# Designing a minibinder for a DUF3467 domain-containing protein

The target is a DUF3467 domain-containing protein from Eisenbacteria bacterium.

Target sequence: MSLLGRDAGGEGTPQGPPPGAPGPAPHQVKVELGEKEAEGIYSNLVLLTHSPSEFLFDFARILPGVPKAKVYARIIMTPQNAKGLLGVLQKNLEAYEKKHGKVPAHGDFPPHRDIGFK

Starting binder sequence: DKMKEKLLKIFLEFLKERALDYKKRIPDLDLEDVFFVANDFDKYATQKDLDEAMEEARKFVEEAVKNQ

Folding the sequences together gives this model.
Amino acid sequence: MSLLGRDAGGEGTPQGPPPGAPGPAPHQVKVELGEKEAEGIYSNLVLLTHSPSEFLFDFARILPGVPKAKVYARIIMTPQNAKGLLGVLQKNLEAYEKKHGKVPAHGDFPPHRDIGFK
Amino acid sequence: DKMKEKLLKIFLEFLKERALDYKKRIPDLDLEDVFFVANDFDKYATQKDLDEAMEEARKFVEEAVKNQ
Repeated sequence: MSLLGRDAGGEGTPQGPPPGAPGPAPHQVKVELGEKEAEGIYSNLVLLTHSPSEFLFDFARILPGVPKAKVYARIIMTPQNAKGLLGVLQKNLEAYEKKHGKVPAHGDFPPHRDIGFK
Repeated sequence: DKMKEKLLKIFLEFLKERALDYKKRIPDLDLEDVFFVANDFDKYATQKDLDEAMEEARKFVEEAVKNQ
């Protein structure tokens, strides 16, 4: 006479929507980014704005022969992290200029380029 | 010249779309707090061209917000 225990426990807490592919997929060992993210995004047009709680970066591009510009990446940072990014970017640019020469600033001669809504 | 006009139109439509999106996300946003990096556009547009596009986009958004 075999008796099974009555408390076959319900394990698991349901977590949001079910996964789309819960099966055992082959592990992709070398790529820490998805294939799309690893390609990177070329951007020559960036918009920045903020709210009290976040900085918003829209990375876009505008190219001859392409009929529309669109945002390819939107990045959101806290104000603290955006301030940190500014500092790191400046240090990196200074290092770049030591090796490769000065990068011309936007609005260099004449210095009247105001890039923003007025 | 034709290239300049096309790029400015694309830029203007992009500005309109972005400004509406920002106002939805941040209803109290002052559009003067929206800034750009647009270096590659310099060879196609003067500062006057950019200023005119930004002003037109501002007017568009102000009308759109006023109506809804």

Every structure and outcome here is computed, and none comes from a binding experiment.

## The binder's contacts with the target's sheet and tail

What does E17R/E32L/A57Y do to the starting design?

It is predicted to bind far worse, so the start remains the baseline. The binder's E17 forms a salt bridge with the target's K68, whereas R17 hydrogen-bonds to the backbone of A69. The binder's E32 and A57 rest against K118 and F117 in the target's tail, and neither replacement finds a steady partner. Putting a positive charge near K68 may contribute to the loss.

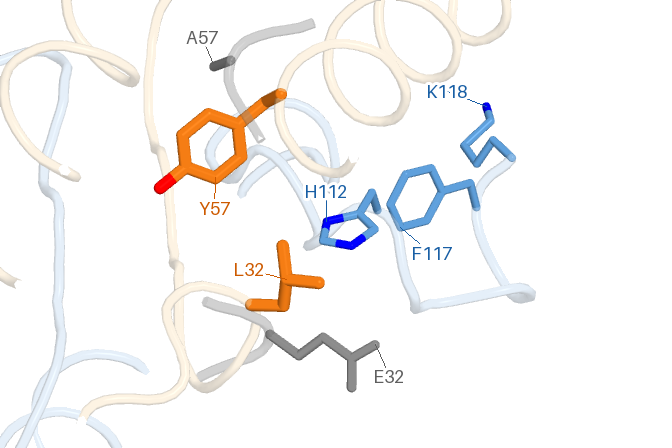
E32L and A57Y near the target's H112, F117 and K118, with old side chains in gray, new ones in orange and target residues in blue. Dashes in these pictures mark polar contacts in a single prediction; only those that persist from model to model count as bonds in the text.

How does F36T/A38N/D40N fare?

This step is predicted to bind worse and is dropped. On the binder's strand, F36 touches the target's L47 and I115 to F117, with a backbone hydrogen bond to I115. The smaller T36 keeps only a packing contact with I115. The binder's N38, like the alanine before it, just grazes the target, while N40 keeps the hydrogen bond to the target's Y42 but loses the one to N44.

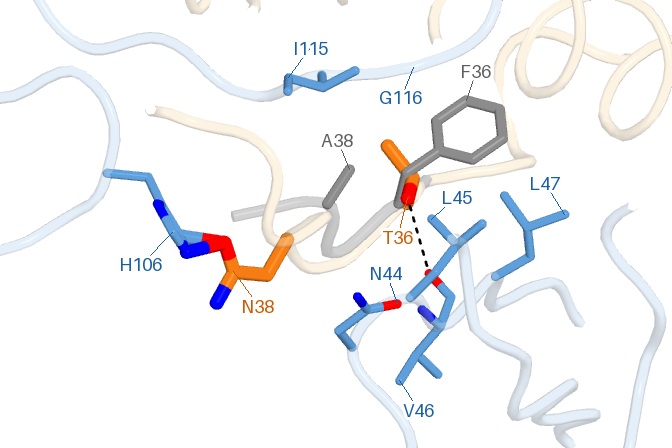
F36T and A38N beside the target's N44 to L47, H106, I115 and G116.

What comes of E32D/F35H/F36Y?

Predicted binding is about the same, and the baseline stays. The binder's D32 lets go of the target's K118, and Y36 keeps L47 but leaves the tail. H35 preserves the backbone hydrogen bond to the target's L48. Gains elsewhere may offset the losses: the binder's F11 reaches the target's I62, L15 reaches L47, and N39 pairs its backbone with N44.

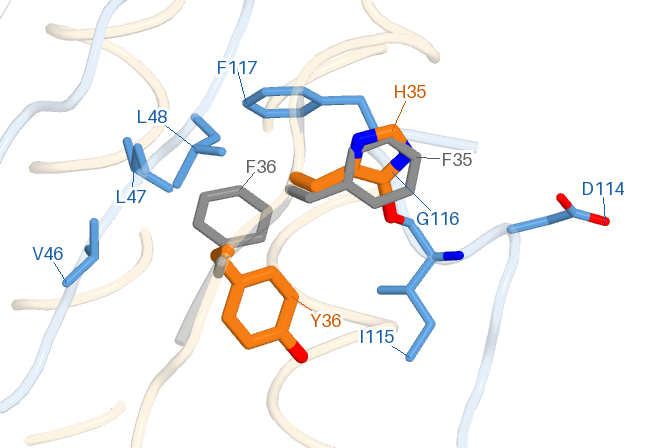
F35H and F36Y with the target's V46 to L48 and D114 to F117.

What happens with F14L/R25Q/F36L?

The variant is predicted to bind worse and is set aside. F14, on the binder's first helix, fills a largely nonpolar patch made of the target's L45, L47, A60 and A69 to V71. Leucine reaches only L45 and A69, suggesting that the patch suits a broad ring. The binder's Q25 trades a salt bridge with the target's E54 and contact with L56 for a hydrogen bond to R74. L36 retains L47 and I115 and adds L45, but loses G116 and F117.

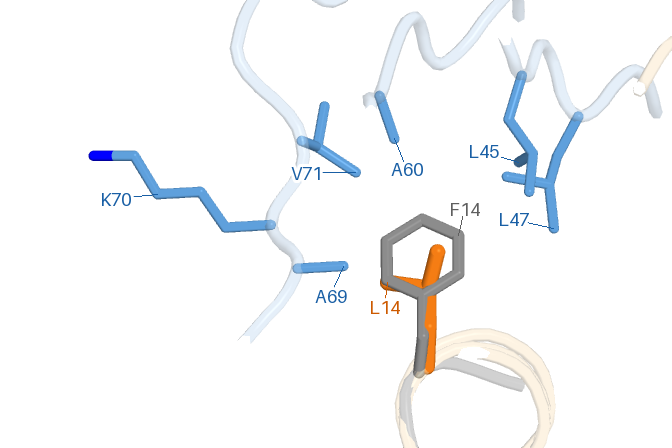
F14L among the target's L45, L47, A60, A69, K70 and V71.

Where does F35E/F36Y lead?

This pair is predicted to bind better and becomes the baseline. The binder's E35 keeps the backbone bond to the target's L48, while Y36 leaves the tail and only brushes V46 and L47. The binder's F11, L15 and N39 make the same gains as in the earlier F36Y step, and its D40 loses the bond to the target's N44.

Since both steps contain F36Y, their difference lies in having glutamate rather than histidine at 35, in keeping E32, or both. The contacts do not settle which.

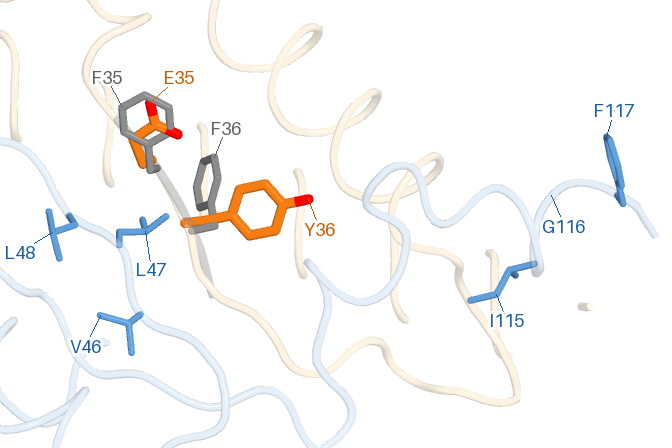
F35E and F36Y alongside the target's V46 to L48 and I115 to F117.

## The first helix and the loops flanking the strand

What is the effect of Y22R/A38G?

Binding is predicted to be far worse, and the pair is discarded. In the baseline, the binder's Y22 lies against the target's L47, T49 and L56 and hydrogen-bonds to D58, while A38 makes a backbone hydrogen bond to H106. The variant cannot be placed reliably, so its contacts are unknown. Arginine may be a poor substitute for the flat ring, and glycine may loosen the loop.

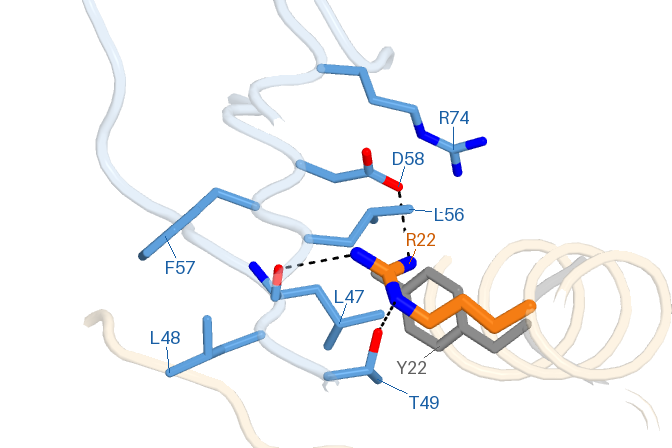
Y22R near the target's L47, T49, L56, D58 and R74.

How does the baseline respond to F11I/L29K/V34K?

The result is predicted to bind far worse and is not kept. The binder's F11 normally sits against the target's L45 and I62, while L29 and V34 lightly touch the stretch from L48 to H50. No trustworthy binding geometry emerges for the variant. Losing the ring could weaken the interface, and exchanging nonpolar residues for lysines could unsettle the binder's own fold.

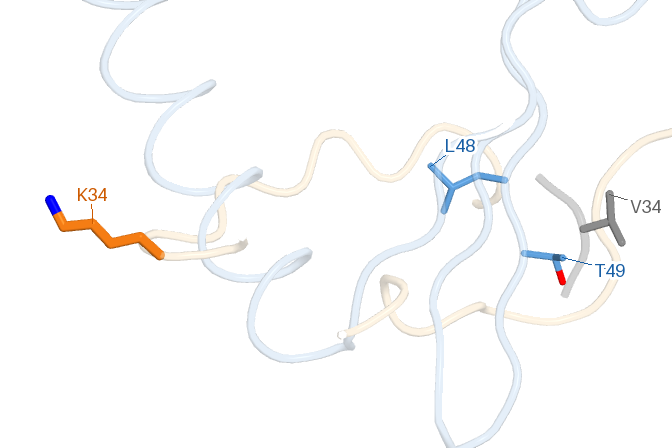
V34K by the target's L48 and T49, with the variant overlaid on the baseline's pose.

## The strand pairing and the target's H106

What does E35V/F41T/Q47I bring?

It is predicted to bind far worse, leaving the baseline in place. The binder's V35 keeps the backbone bond to the target's L48 and adds side-chain contact with it. However, T41 gives up the phenylalanine's contact with the target's I62. On the binder's second helix, I47 touches the target's H106 but cannot form glutamine's hydrogen bond. These losses may outweigh the added contact.

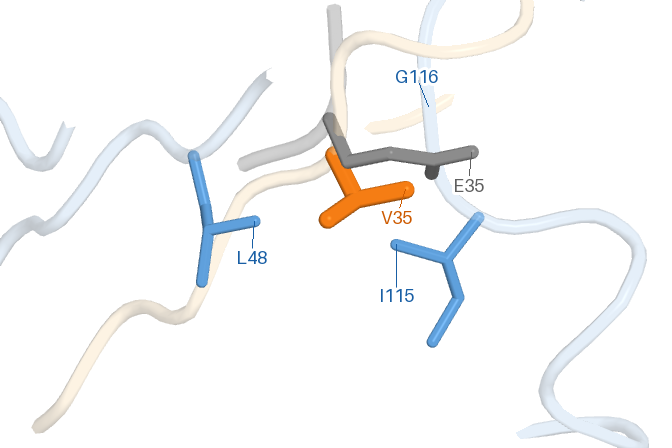
E35V next to the target's L48, I115 and G116.

How does D33L/E35S compare?

Predicted binding is worse, and neither replacement is retained. The binder's D33, just before its strand, makes a backbone hydrogen bond with the target's T49 and leans against H50, whereas L33 only skims this area. S35 still pairs with the target's L48, so the visible loss is at 33, although removing the glutamate at 35 may also matter.

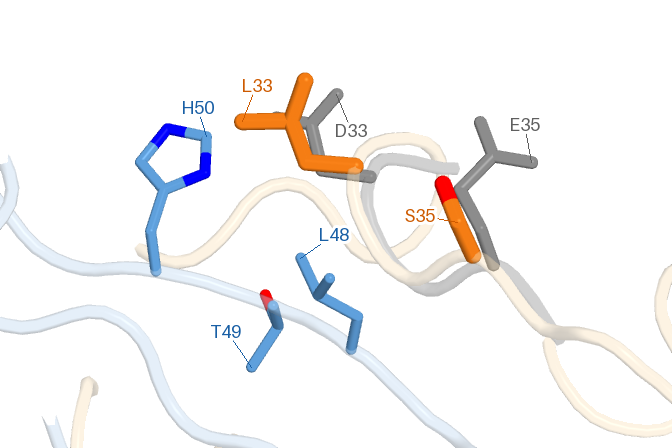
D33L and E35S opposite the target's L48, T49 and H50.

And D33G/Q47M?

This too is predicted to bind worse and is left behind. The binder's G33 loses the hold on the target's T49 and H50, and M47 touches H106 without hydrogen-bonding to it. Since both a bulky residue and a tiny one at 33 lose the T49 bond, aspartate may help to shape this loop.

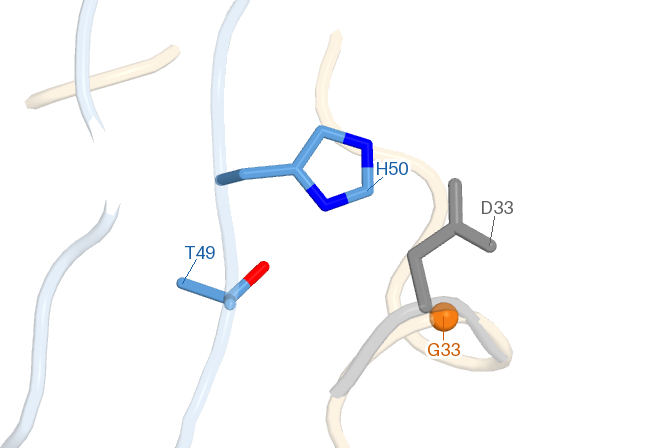
D33G beside the target's T49 and H50.

What follows from V37S/Q47S?

The design is predicted to bind far worse, and the baseline is unchanged. The binder's V37 pairs its backbone with the target's V46, and Q47 hydrogen-bonds to H106. With both serines, the placement on the target is too uncertain to interpret. Serine favors a strand less than valine does and may be too short to reach H106, so either replacement could be responsible.

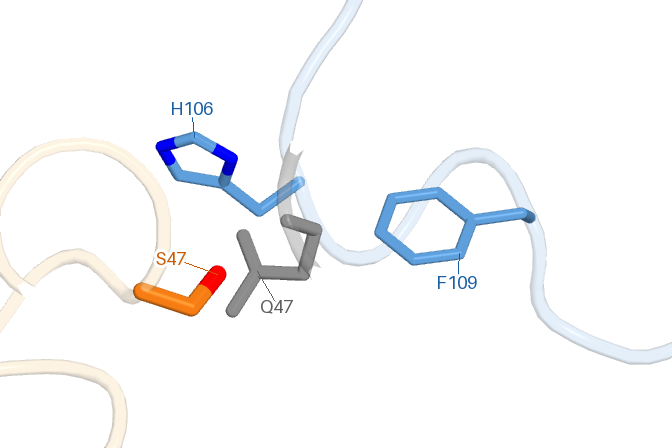
Q47S near the target's H106 and F109, with the variant superimposed on the baseline's pose.

What does F11L/E35M/V37Q change?

It is predicted to bind worse and is not adopted. The binder's M35 and Q37 preserve the backbone bonds to the target's L48 and V46, and its V34 gains contact with T49. L11 still reaches the target's I62 but no longer L45. Intact strand pairing therefore seems insufficient by itself, and the lost ring at 11 is one possible cause.

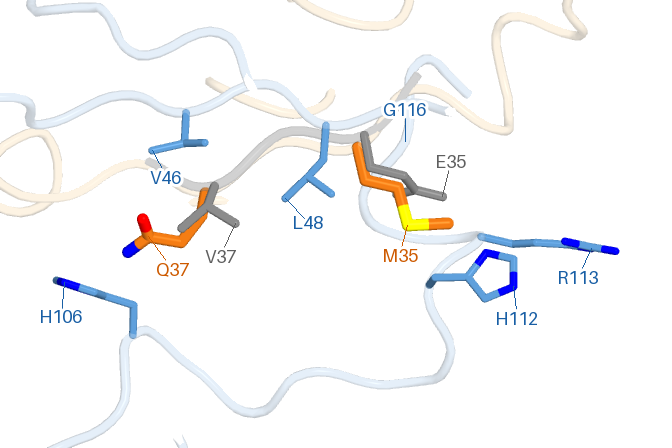
E35M and V37Q with the target's V46, L48, H106, H112, R113 and G116.

## The helix face and the loop after the strand

How does F14I/R25H/D40Y turn out?

Far worse binding is predicted, and the step is abandoned. It removes the binder's F14 ring from the nonpolar patch and R25 from its salt bridge with the target's E54, while placing a large ring at 40, which has no steady partner in the baseline. No dependable model of the complex results. As with F14L, a smaller residue at 14 may underfill the patch, though neither step isolates it.

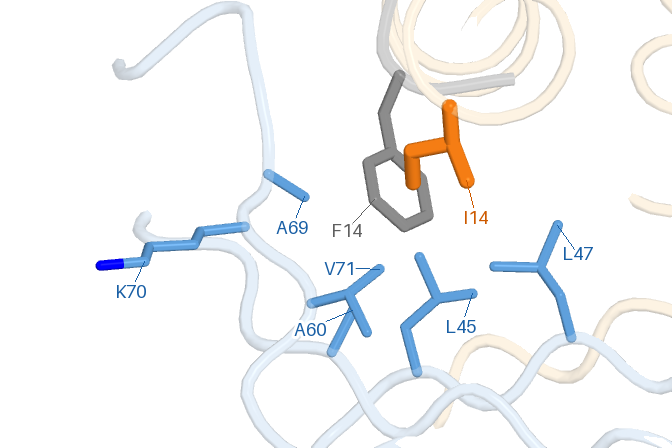
F14I at the target's L45, L47, A60 and A69 to V71.

What about I10P/E35L?

This variant is predicted to bind far worse and goes no further. The binder's I10 nestles against the target's I62 and P67 to A69, of which P10 retains only P67. Proline also lacks the backbone NH that a helix needs and may distort it. L35 stays paired with the target's L48, but the binder's Y22 loses T49, and D33 loses both T49 and H50.

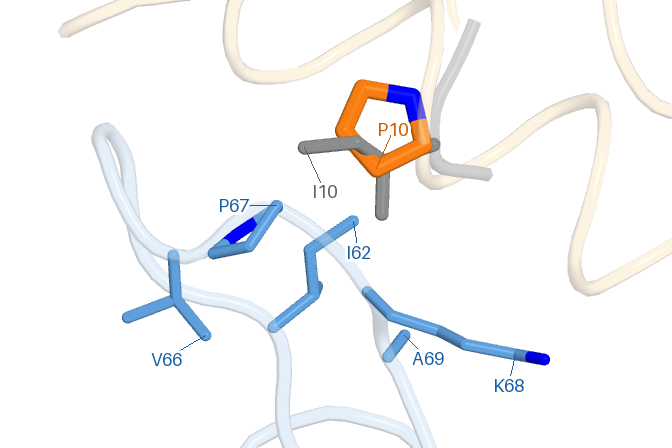
I10P by the target's I62 and V66 to A69.

What results from R18H/Y36W/N39D?

The prediction is for far worse binding, so the baseline holds. The binder's R18 lies across the target's L47 and V71, close to the like-charged R74. H18 avoids that charge pairing but loses L47. W36 gains firmer contact with L47, and D39 keeps the backbone bond to the target's N44. The binder's Y22 and D33 lose some packing, but these shifts do not clearly explain so large a drop.

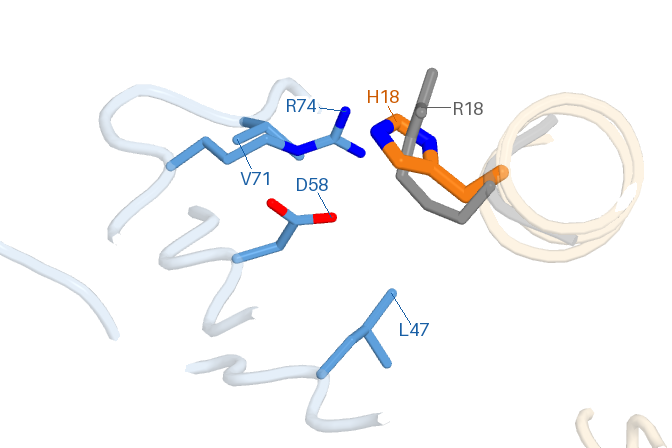
R18H among the target's L47, D58, V71 and R74.

What does L7F/A19M/D40E do?

It is predicted to bind better and becomes the baseline. The binder's L7 only grazes the target's I62, whereas the larger F7 settles against it. E40 hydrogen-bonds to the target's Y42 and N44, where D40 has no steady contact in the preceding baseline, perhaps because glutamate reaches further. Position 19 has no lasting target contact before or after.

The binder's N39 exchanges its backbone bond with the target's N44 for a hydrogen bond to H106, and F41 gains N44, while F14 loses K70 and R18 loses V71. No single replacement can be given the credit.

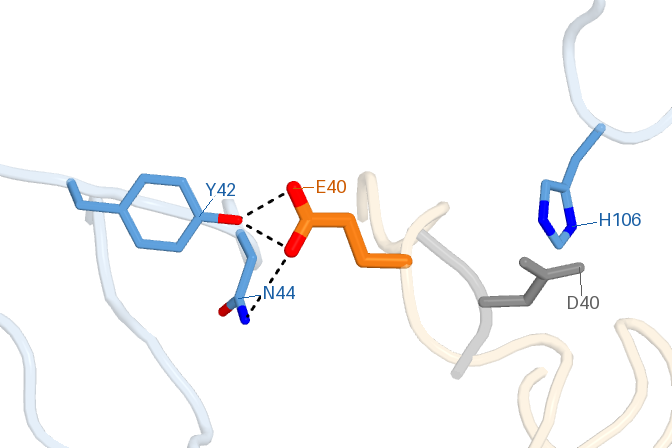
D40E with the target's Y42, N44 and H106.

## The whole interface

The best design carries L7F/A19M/F35E/F36Y/D40E. It is predicted to bind far better than the start, and its interface is modelled with confidence.

Final binder sequence: DKMKEKFLKIFLEFLKERMLDYKKRIPDLDLEDVEYVANEFDKYATQKDLDEAMEEARKFVEEAVKNQ

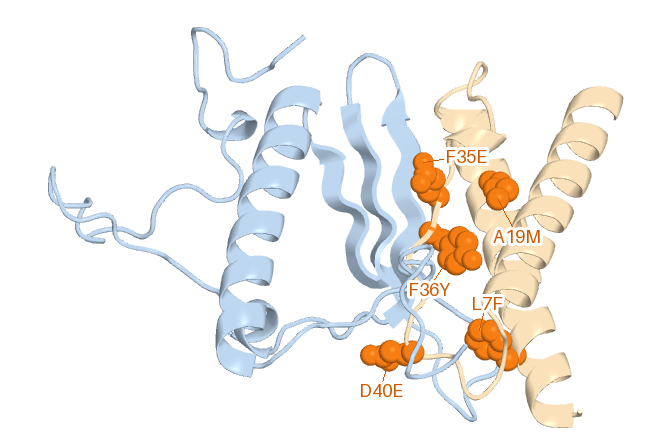
The final complex, with the target in pale blue, the binder in pale orange and side chains that differ from the start as orange spheres.

What does this target want from a binder?

Because every step combines replacements, the preferences at single positions are inferences. The predictions favor a helix with large nonpolar side chains covering the target's L45, L47, I62 and V71: phenylalanines at binder positions 7, 11 and 14, supported by I10 and L15. The binder's Y22 supplies both a ring and a hydrogen bond to the target's D58. Around these, the binder's E17, D21 and R25 complement the target's K68, R74 and E54.

They also favor a short strand whose backbone at 35 and 37 pairs with the target's L48 and V46, with E35, Y36 and V37 as the preferred combination. Polar binder residues secure its surroundings: D33 at the target's T49 and H50, E40 at Y42 and N44, and N39 and Q47 at H106. The binder's F41 adds cover for I62. Contact with the target's tail at I115 to K118 appears dispensable.

The predictions argue against shrinking the helix's aromatic residues, putting proline in that helix, reversing the charge at 17, introducing lysines at 29 and 34, or giving up the hydrogen bonds at 33 and 47.